User: The target is the bacterial ribonuclease VapC: MIAEVLIDTNVLVYAYDGREPRKQARALETLGPLVATGRGVLSAQVLGEWYRAVTRKLRPALSSADAASQAAALLRAWRVFPVTPLVVLEATRGARDHRLDYWDAQIWATARLNQVSVVLSEDFADGRTLEGVRFRDPFARSFTSAELGI

The starting binder is: MLSEKGRKLSEEKEEIFKELLGVLFKRYEIPNSIKARIILAAGAFMSEFDEKGLKEIKELIEDIKKNPEKYKKIDEVMKEVEEIRKRARERRR

Folding the sequences together gives this model.
């Protein structure tokens, strides 16, 4: 069984953000091997949030056509989990039980219900484990890609 | 985990992918938005390529090195990569 790693939106967006060259480099160094080995996974939530970020917040912004084309390419290249009704229910429980913002709880729920034990995110407390799902900040100075086996 | 044969094939795919990226980034001025598009969409390269497709990619890499005038623009290389990917996909259907 290959240990999969779920990528949160902020990490994915940094890969496109030339204004943050250090974080962009770290994101690409981490994400490239994950997609190449088939270990990196996304959620439909992440793709939607990414689209909004790269068309609205990124400087320079991707055009709507380029962002849509890239979203389709990511969907083909990455395993992408749907947001099912069960994920929503689990997210409401996670938000309540772990005091998570709802959208963070939905990322957590997606990982948990799909048996993904690691989430890469800048937003969660680095190293925190919630019901078997470990959150790692790939931009923390303590992080090394070797800990993911890449 | 993968069998010994599967693990060796997976390692060869990764090496070929890294070599392709190295050639592309050495030869072409690539905007940041396109760099991410290449790297993060290249999972199709690893997941969709069979042994024949990987051999065709290796041959493309060598052709680029030997015949740089044939590949003046990155679009020409990406077109060839996509054609190789399509053939590998069709072989699996």

Where do they meet?

Expert: The binder's second helix lies against a largely hydrophobic, helical patch that includes target Ala15, Tyr16, Leu28, Leu31 and Ala36. All structures and binding changes here are computed, not measured.

User: The first candidate changes binder glutamate 29 to asparagine, leucine 40 to phenylalanine and methionine 46 to isoleucine. What happens?

Expert: Glu29 has no steady contact and Met46 grazes target Ala36, while Leu40 packs against target Tyr16, Leu28 and Leu31 and hydrogen-bonds through its backbone to Trp78. The candidate is predicted to bind far better and becomes the baseline. Phe40 loses that bond but adds packing with target Leu12, Leu74 and Trp78. The ring probably fills this hydrophobic pocket more completely, though the three mutations are not separated.

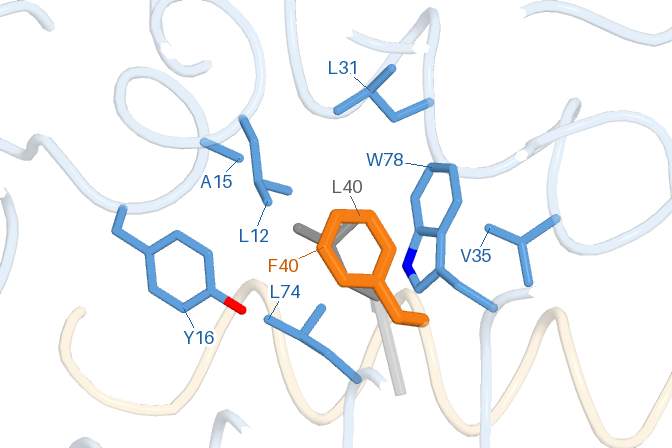
Leucine 40 to phenylalanine near target Leu12, Tyr16, Leu31, Leu74 and Trp78, with the old side chain gray, the new one orange and target residues blue. In every panel, a dashed line is a polar contact in that particular model; the text follows the consensus of the predictions, so the two can differ.

User: What about serine 10 to leucine with isoleucine 39 to valine?

Expert: Ser10 brushes target Thr37, and Ile39 rests on target Leu28. Predicted affinity increases, so both carry forward. Leu10 packs against target Ile2 and Thr37, plausibly extending the hydrophobic interface, while the smaller Val39 keeps its partner.

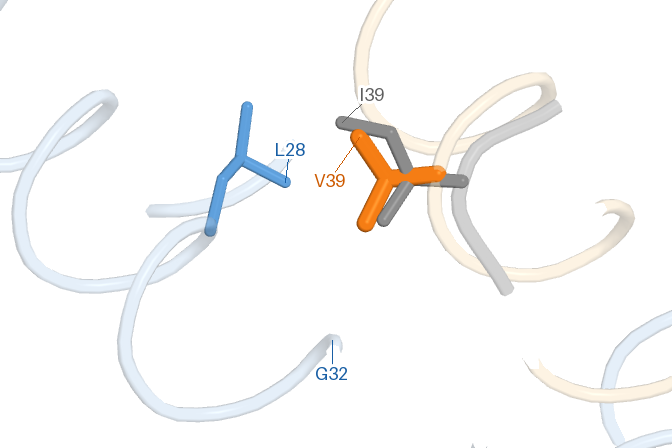
Isoleucine 39 to valine beside target Leu28 and Gly32.

User: And lysine 13 to threonine with alanine 36 to phenylalanine?

Expert: Lys13 grazes target Ala36, while the binder's own Ala36 sits against target Ala15 and Tyr16. This pair is predicted to bind far worse. No reliable pose emerges, so it is only a guess that the ring cannot fit where a methyl group does.

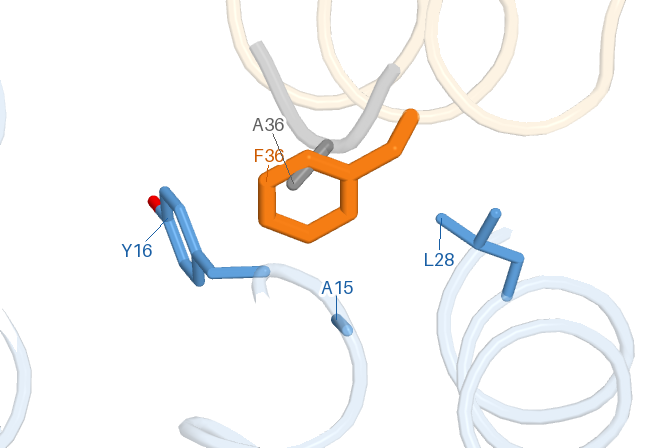
Alanine 36 to phenylalanine near target Ala15, Tyr16 and Leu28.

User: How do leucine 10 to isoleucine and isoleucine 46 to leucine fare?

Expert: Leu10 contacts target Ile2 and Thr37, and Ile46 meets target Ala36. Predicted affinity decreases sharply. Ile10 keeps both partners and Leu46 merely loosens its contact, which hardly explains so large a drop.

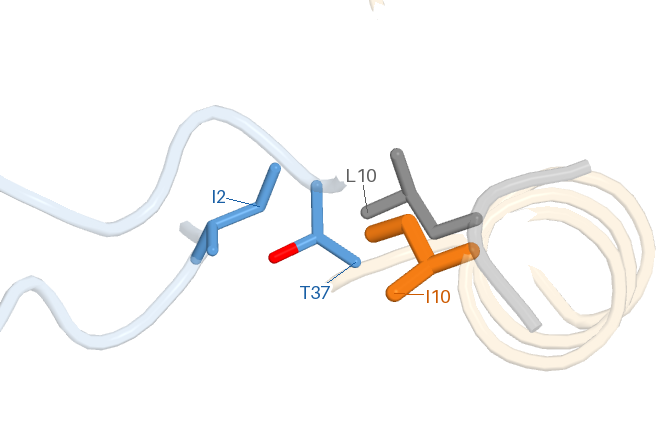
Leucine 10 to isoleucine beside target Ile2 and Thr37.

User: Take valine 39 to tyrosine, phenylalanine 40 to valine and serine 47 to arginine.

Expert: Val39 touches target Leu28, Phe40 occupies the pocket, and Ser47 lies against target Ala36. The candidate is predicted to bind much worse. Tyr39 adds target Gly32, and Arg47 hydrogen-bonds to the backbone of target Arg76 and Ala77. Val40 bonds through its backbone to target Trp78 but packs only against Ala73 and Leu74, so an underfilled pocket is a likely cost.

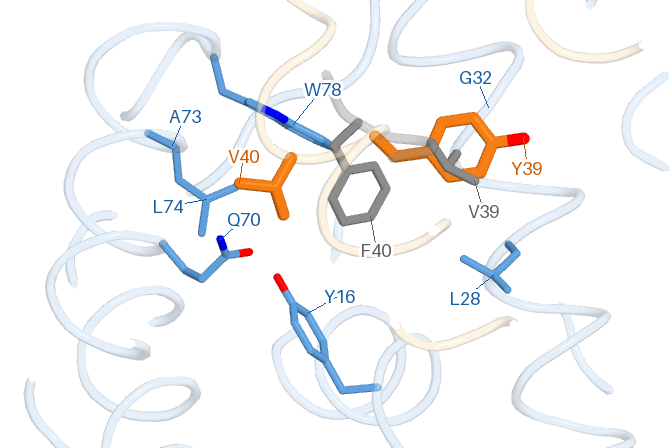
Phenylalanine 40 to valine and valine 39 to tyrosine near target Tyr16, Leu28, Gly32, Leu74 and Trp78.

User: What comes of arginine 37 to glutamate with serine 47 to lysine?

Expert: Arg37 only skims target Gln70, and Ser47 contacts target Ala36. The pair is predicted to bind better and joins the baseline. Glu37 remains marginal, whereas Lys47 packs against target Ala36 and Gly38 and hydrogen-bonds to the backbone of Ala77. Its length and terminal amine probably suit that carbonyl, though either mutation could contribute.

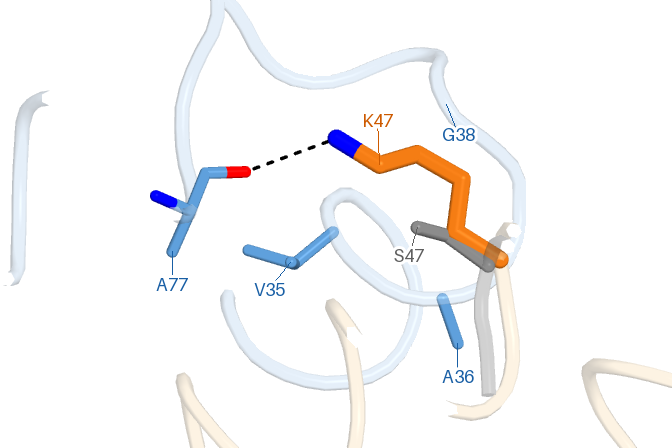
Serine 47 to lysine near target Val35, Ala36, Gly38 and Ala77.

User: And leucine 21 to isoleucine with arginine 27 to lysine?

Expert: Neither original residue steadily contacts the target. Predicted affinity is essentially unchanged, and the baseline stays. The replacements also make no steady contact, which fits conservative swaps outside the interface.

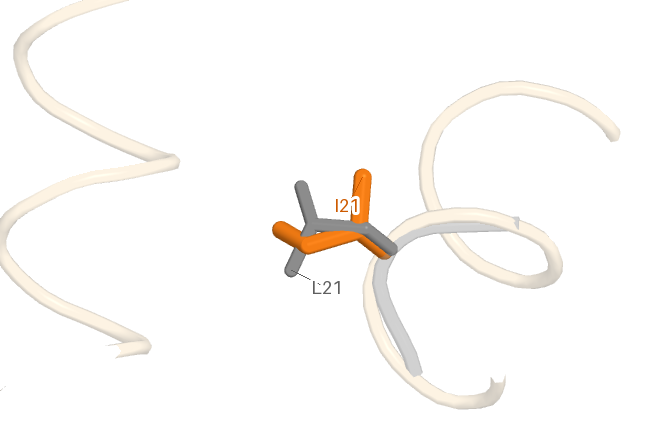
Leucine 21 to isoleucine, with no target residue close enough to draw.

User: What about valine 39 to tyrosine with glycine 43 to leucine?

Expert: Val39 rests on target Leu28, and Gly43 lightly meets target Gly32, Val35 and Ala36. Here predicted affinity decreases greatly. Both new residues pack against target Gly32, and Tyr39 hydrogen-bonds to the backbone of Leu28, but binder Leu2, Leu10 and Glu11 lose contacts. Added bulk between closely spaced helices may shift the binder.

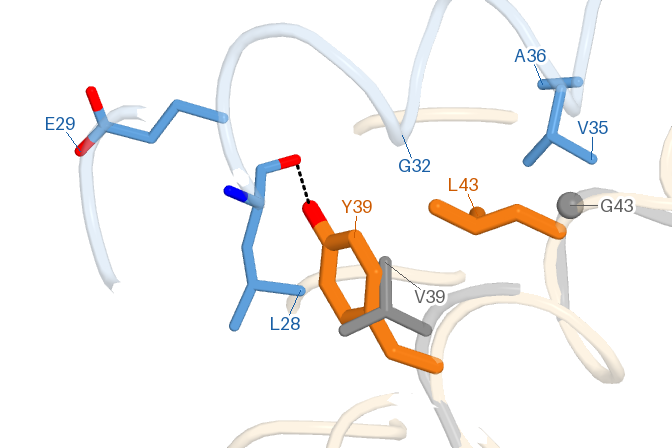
Valine 39 to tyrosine and glycine 43 to leucine near target Leu28, Gly32, Val35 and Ala36.

User: Consider isoleucine 34 to serine, glutamate 37 to aspartate and lysine 79 to glutamate.

Expert: Of these, only Glu37 reaches the target, grazing Gln70. The candidate is predicted to bind about equally well and is not kept. The replacements stay just as peripheral. A salt bridge appears between binder Glu14 and target Arg39, without evident benefit.

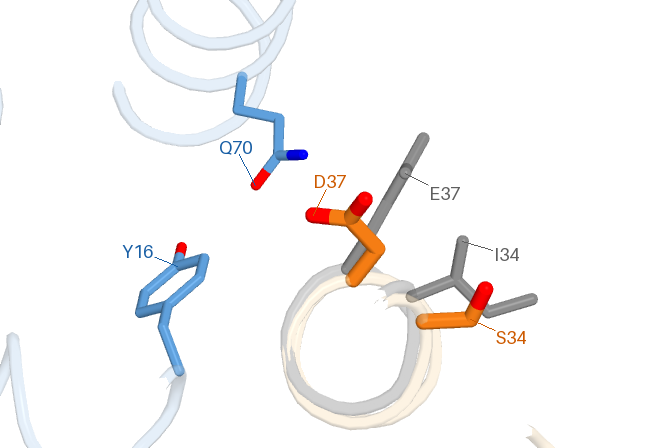
Glutamate 37 to aspartate and isoleucine 34 to serine, with target Tyr16 and Gln70.

User: How about glutamate 14 to aspartate, phenylalanine 17 to tyrosine and isoleucine 46 to threonine?

Expert: Glu14 packs against target Pro33, Phe17 covers target Gly32, Pro33 and Ala36, and Ile46 brushes that same alanine. A large decrease in affinity is predicted. The shorter Asp14 loses steady contact, Tyr17 loses target Ala36, and Thr46 stays marginal. Binder Leu10 and Glu11 also leave target Ile150, suggesting that the first helix sits less snugly.

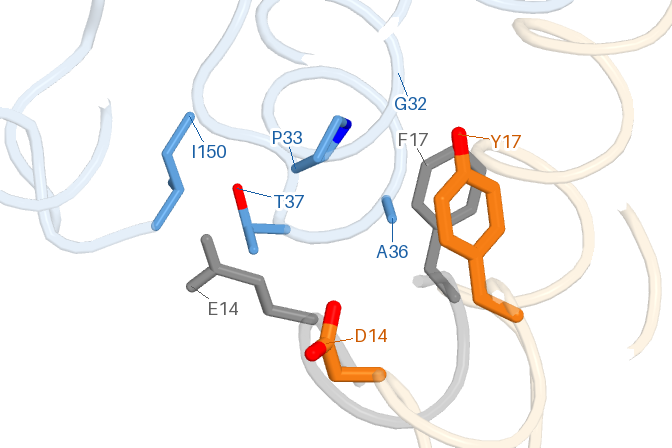
Phenylalanine 17 to tyrosine and glutamate 14 to aspartate near target Gly32, Pro33, Ala36 and Ile150.

User: What of methionine 1 to tyrosine, alanine 36 to glycine and phenylalanine 40 to tyrosine?

Expert: Binder Met1 grazes the target's Met1, binder Ala36 meets target Ala15 and Tyr16, and Phe40 contacts target Leu12, Tyr16, Leu31, Leu74 and Trp78. These together are predicted to bind far worse. Tyr1 stays marginal, Gly36 loses both partners, and Tyr40 loses Leu12 and Leu31. The missing methyl and a hydroxyl in a greasy pocket could each be costly.

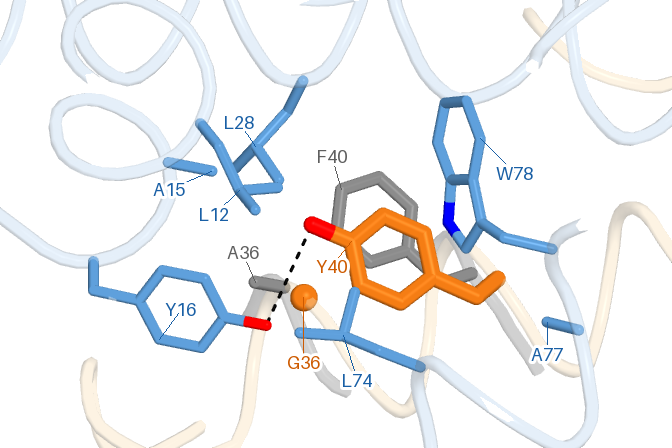
Phenylalanine 40 to tyrosine and alanine 36 to glycine near target Leu12, Ala15, Tyr16, Leu74 and Trp78.

User: And glutamate 37 to arginine with glycine 43 to alanine?

Expert: Glu37 skims target Gln70, and Gly43 skims target Gly32, Val35 and Ala36. Predicted affinity decreases. Arg37 stays peripheral and Ala43 packs against target Val35 and Ala36, while binder Leu2, Leu10 and Glu11 lose contacts. Even a methyl may crowd this spot, although the charge reversal could also matter.

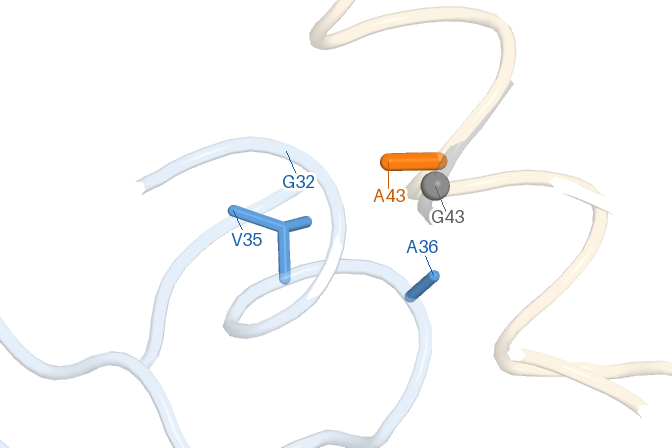
Glycine 43 to alanine beside target Gly32, Val35 and Ala36.

User: What happens with methionine 1 to glutamate and phenylalanine 40 to methionine?

Expert: Binder Met1 hardly meets the target, and Phe40 spans the pocket. The pair is predicted to bind much worse. Glu1 remains marginal, while Met40 keeps target Leu31, Leu74 and Trp78 but loses Leu12 and Tyr16. A flexible chain seems a poor substitute for the broad ring.

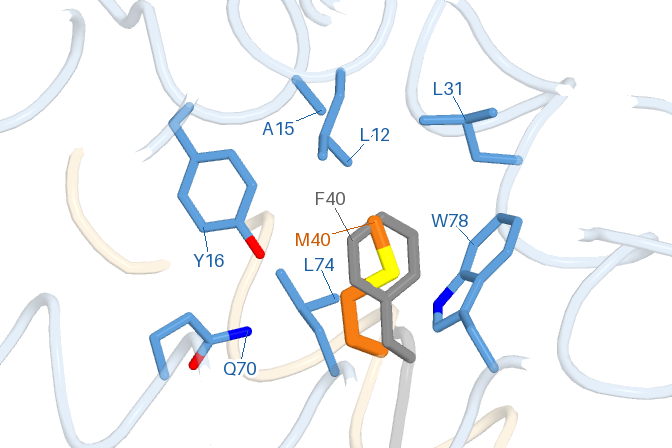
Phenylalanine 40 to methionine among target Leu12, Tyr16, Leu31, Leu74 and Trp78.

User: Take phenylalanine 17 to tyrosine, glycine 43 to tryptophan and lysine 47 to leucine.

Expert: Phe17 and Gly43 both face the target helix around Gly32 and Ala36, and Lys47 bonds to target Ala77. Predicted affinity decreases steeply. Trp43 packs against target Val35 and Ala36 and hydrogen-bonds to the Val35 backbone, but Tyr17 retains only target Ala36 and Leu47 has no steady contact. The bulky indole may displace the binder, and leucine cannot replace lysine's hydrogen bond.

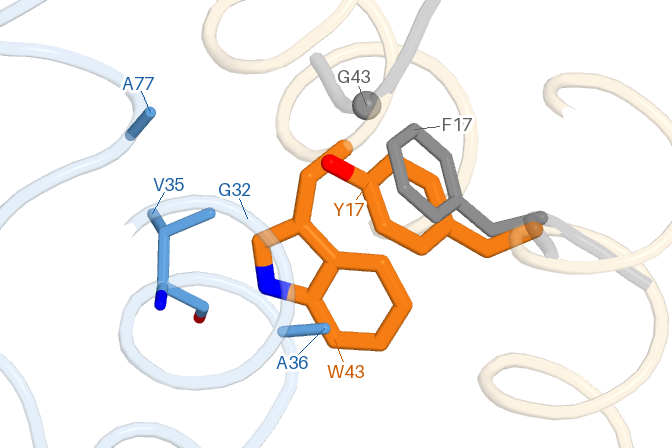
Phenylalanine 17 to tyrosine and glycine 43 to tryptophan near target Gly32, Val35, Ala36 and Ala77, with the old binder laid onto the new pose.

User: And leucine 10 to glutamine with asparagine 32 to phenylalanine?

Expert: Leu10 contacts target Ile2, Thr37 and Ile150, and Asn32, in a loop, touches target Gly18. This candidate is predicted to bind worse. Phe32 adds target Pro60 and a backbone hydrogen bond to Gln24, but polar Gln10 loses both isoleucines, which may outweigh those gains.

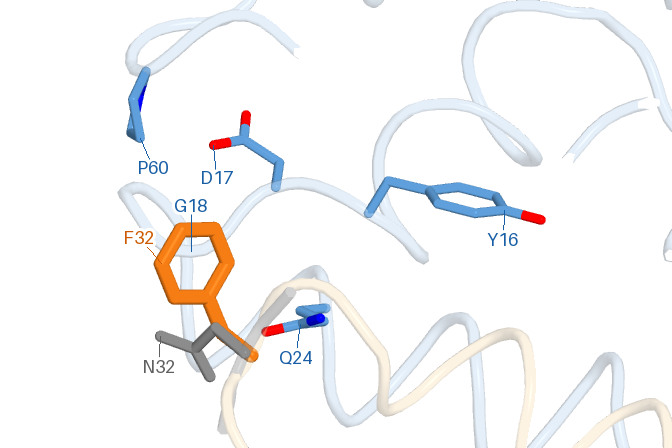
Asparagine 32 to phenylalanine near target Tyr16, Gly18, Gln24 and Pro60.

User: Which design is best overall?

Expert: The baseline carrying Leu10, Asn29, Glu37, Val39, Phe40, Ile46 and Lys47 is predicted to bind far better than the start, with a confidently modelled interface.

Its sequence is: MLSEKGRKLLEEKEEIFKELLGVLFKRYNIPNSIKAEIVFAAGAFIKEFDEKGLKEIKELIEDIKKNPEKYKKIDEVMKEVEEIRKRARERRR

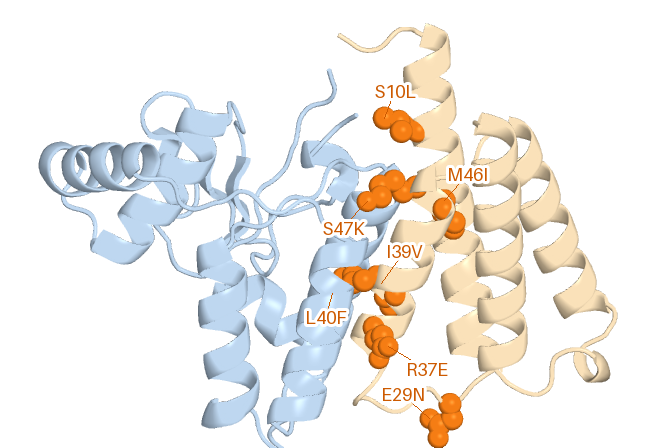
The whole final complex, with the target pale blue, the binder pale orange and side chains that differ from the start as orange spheres.

User: What does this target want from a binder?

Expert: The predictions favor phenylalanine at binder position 40, filling the pocket of target Leu12, Tyr16, Leu31, Leu74 and Trp78. Around it they favor small residues: alanine at 36, valine at 39 and glycine at 43. On the first helix, they favor Leu10 against target Ile2, Thr37 and Ile150, with Glu14 and Phe17 on target Pro33. At the edge, they favor Lys47 reaching the target's Ala77 backbone.

They disfavor valine, methionine or tyrosine at 40, tyrosine at 17 or 39, glutamine or isoleucine at 10, and added bulk at 36 or 43. Every candidate combines mutations, so these individual preferences remain inferences.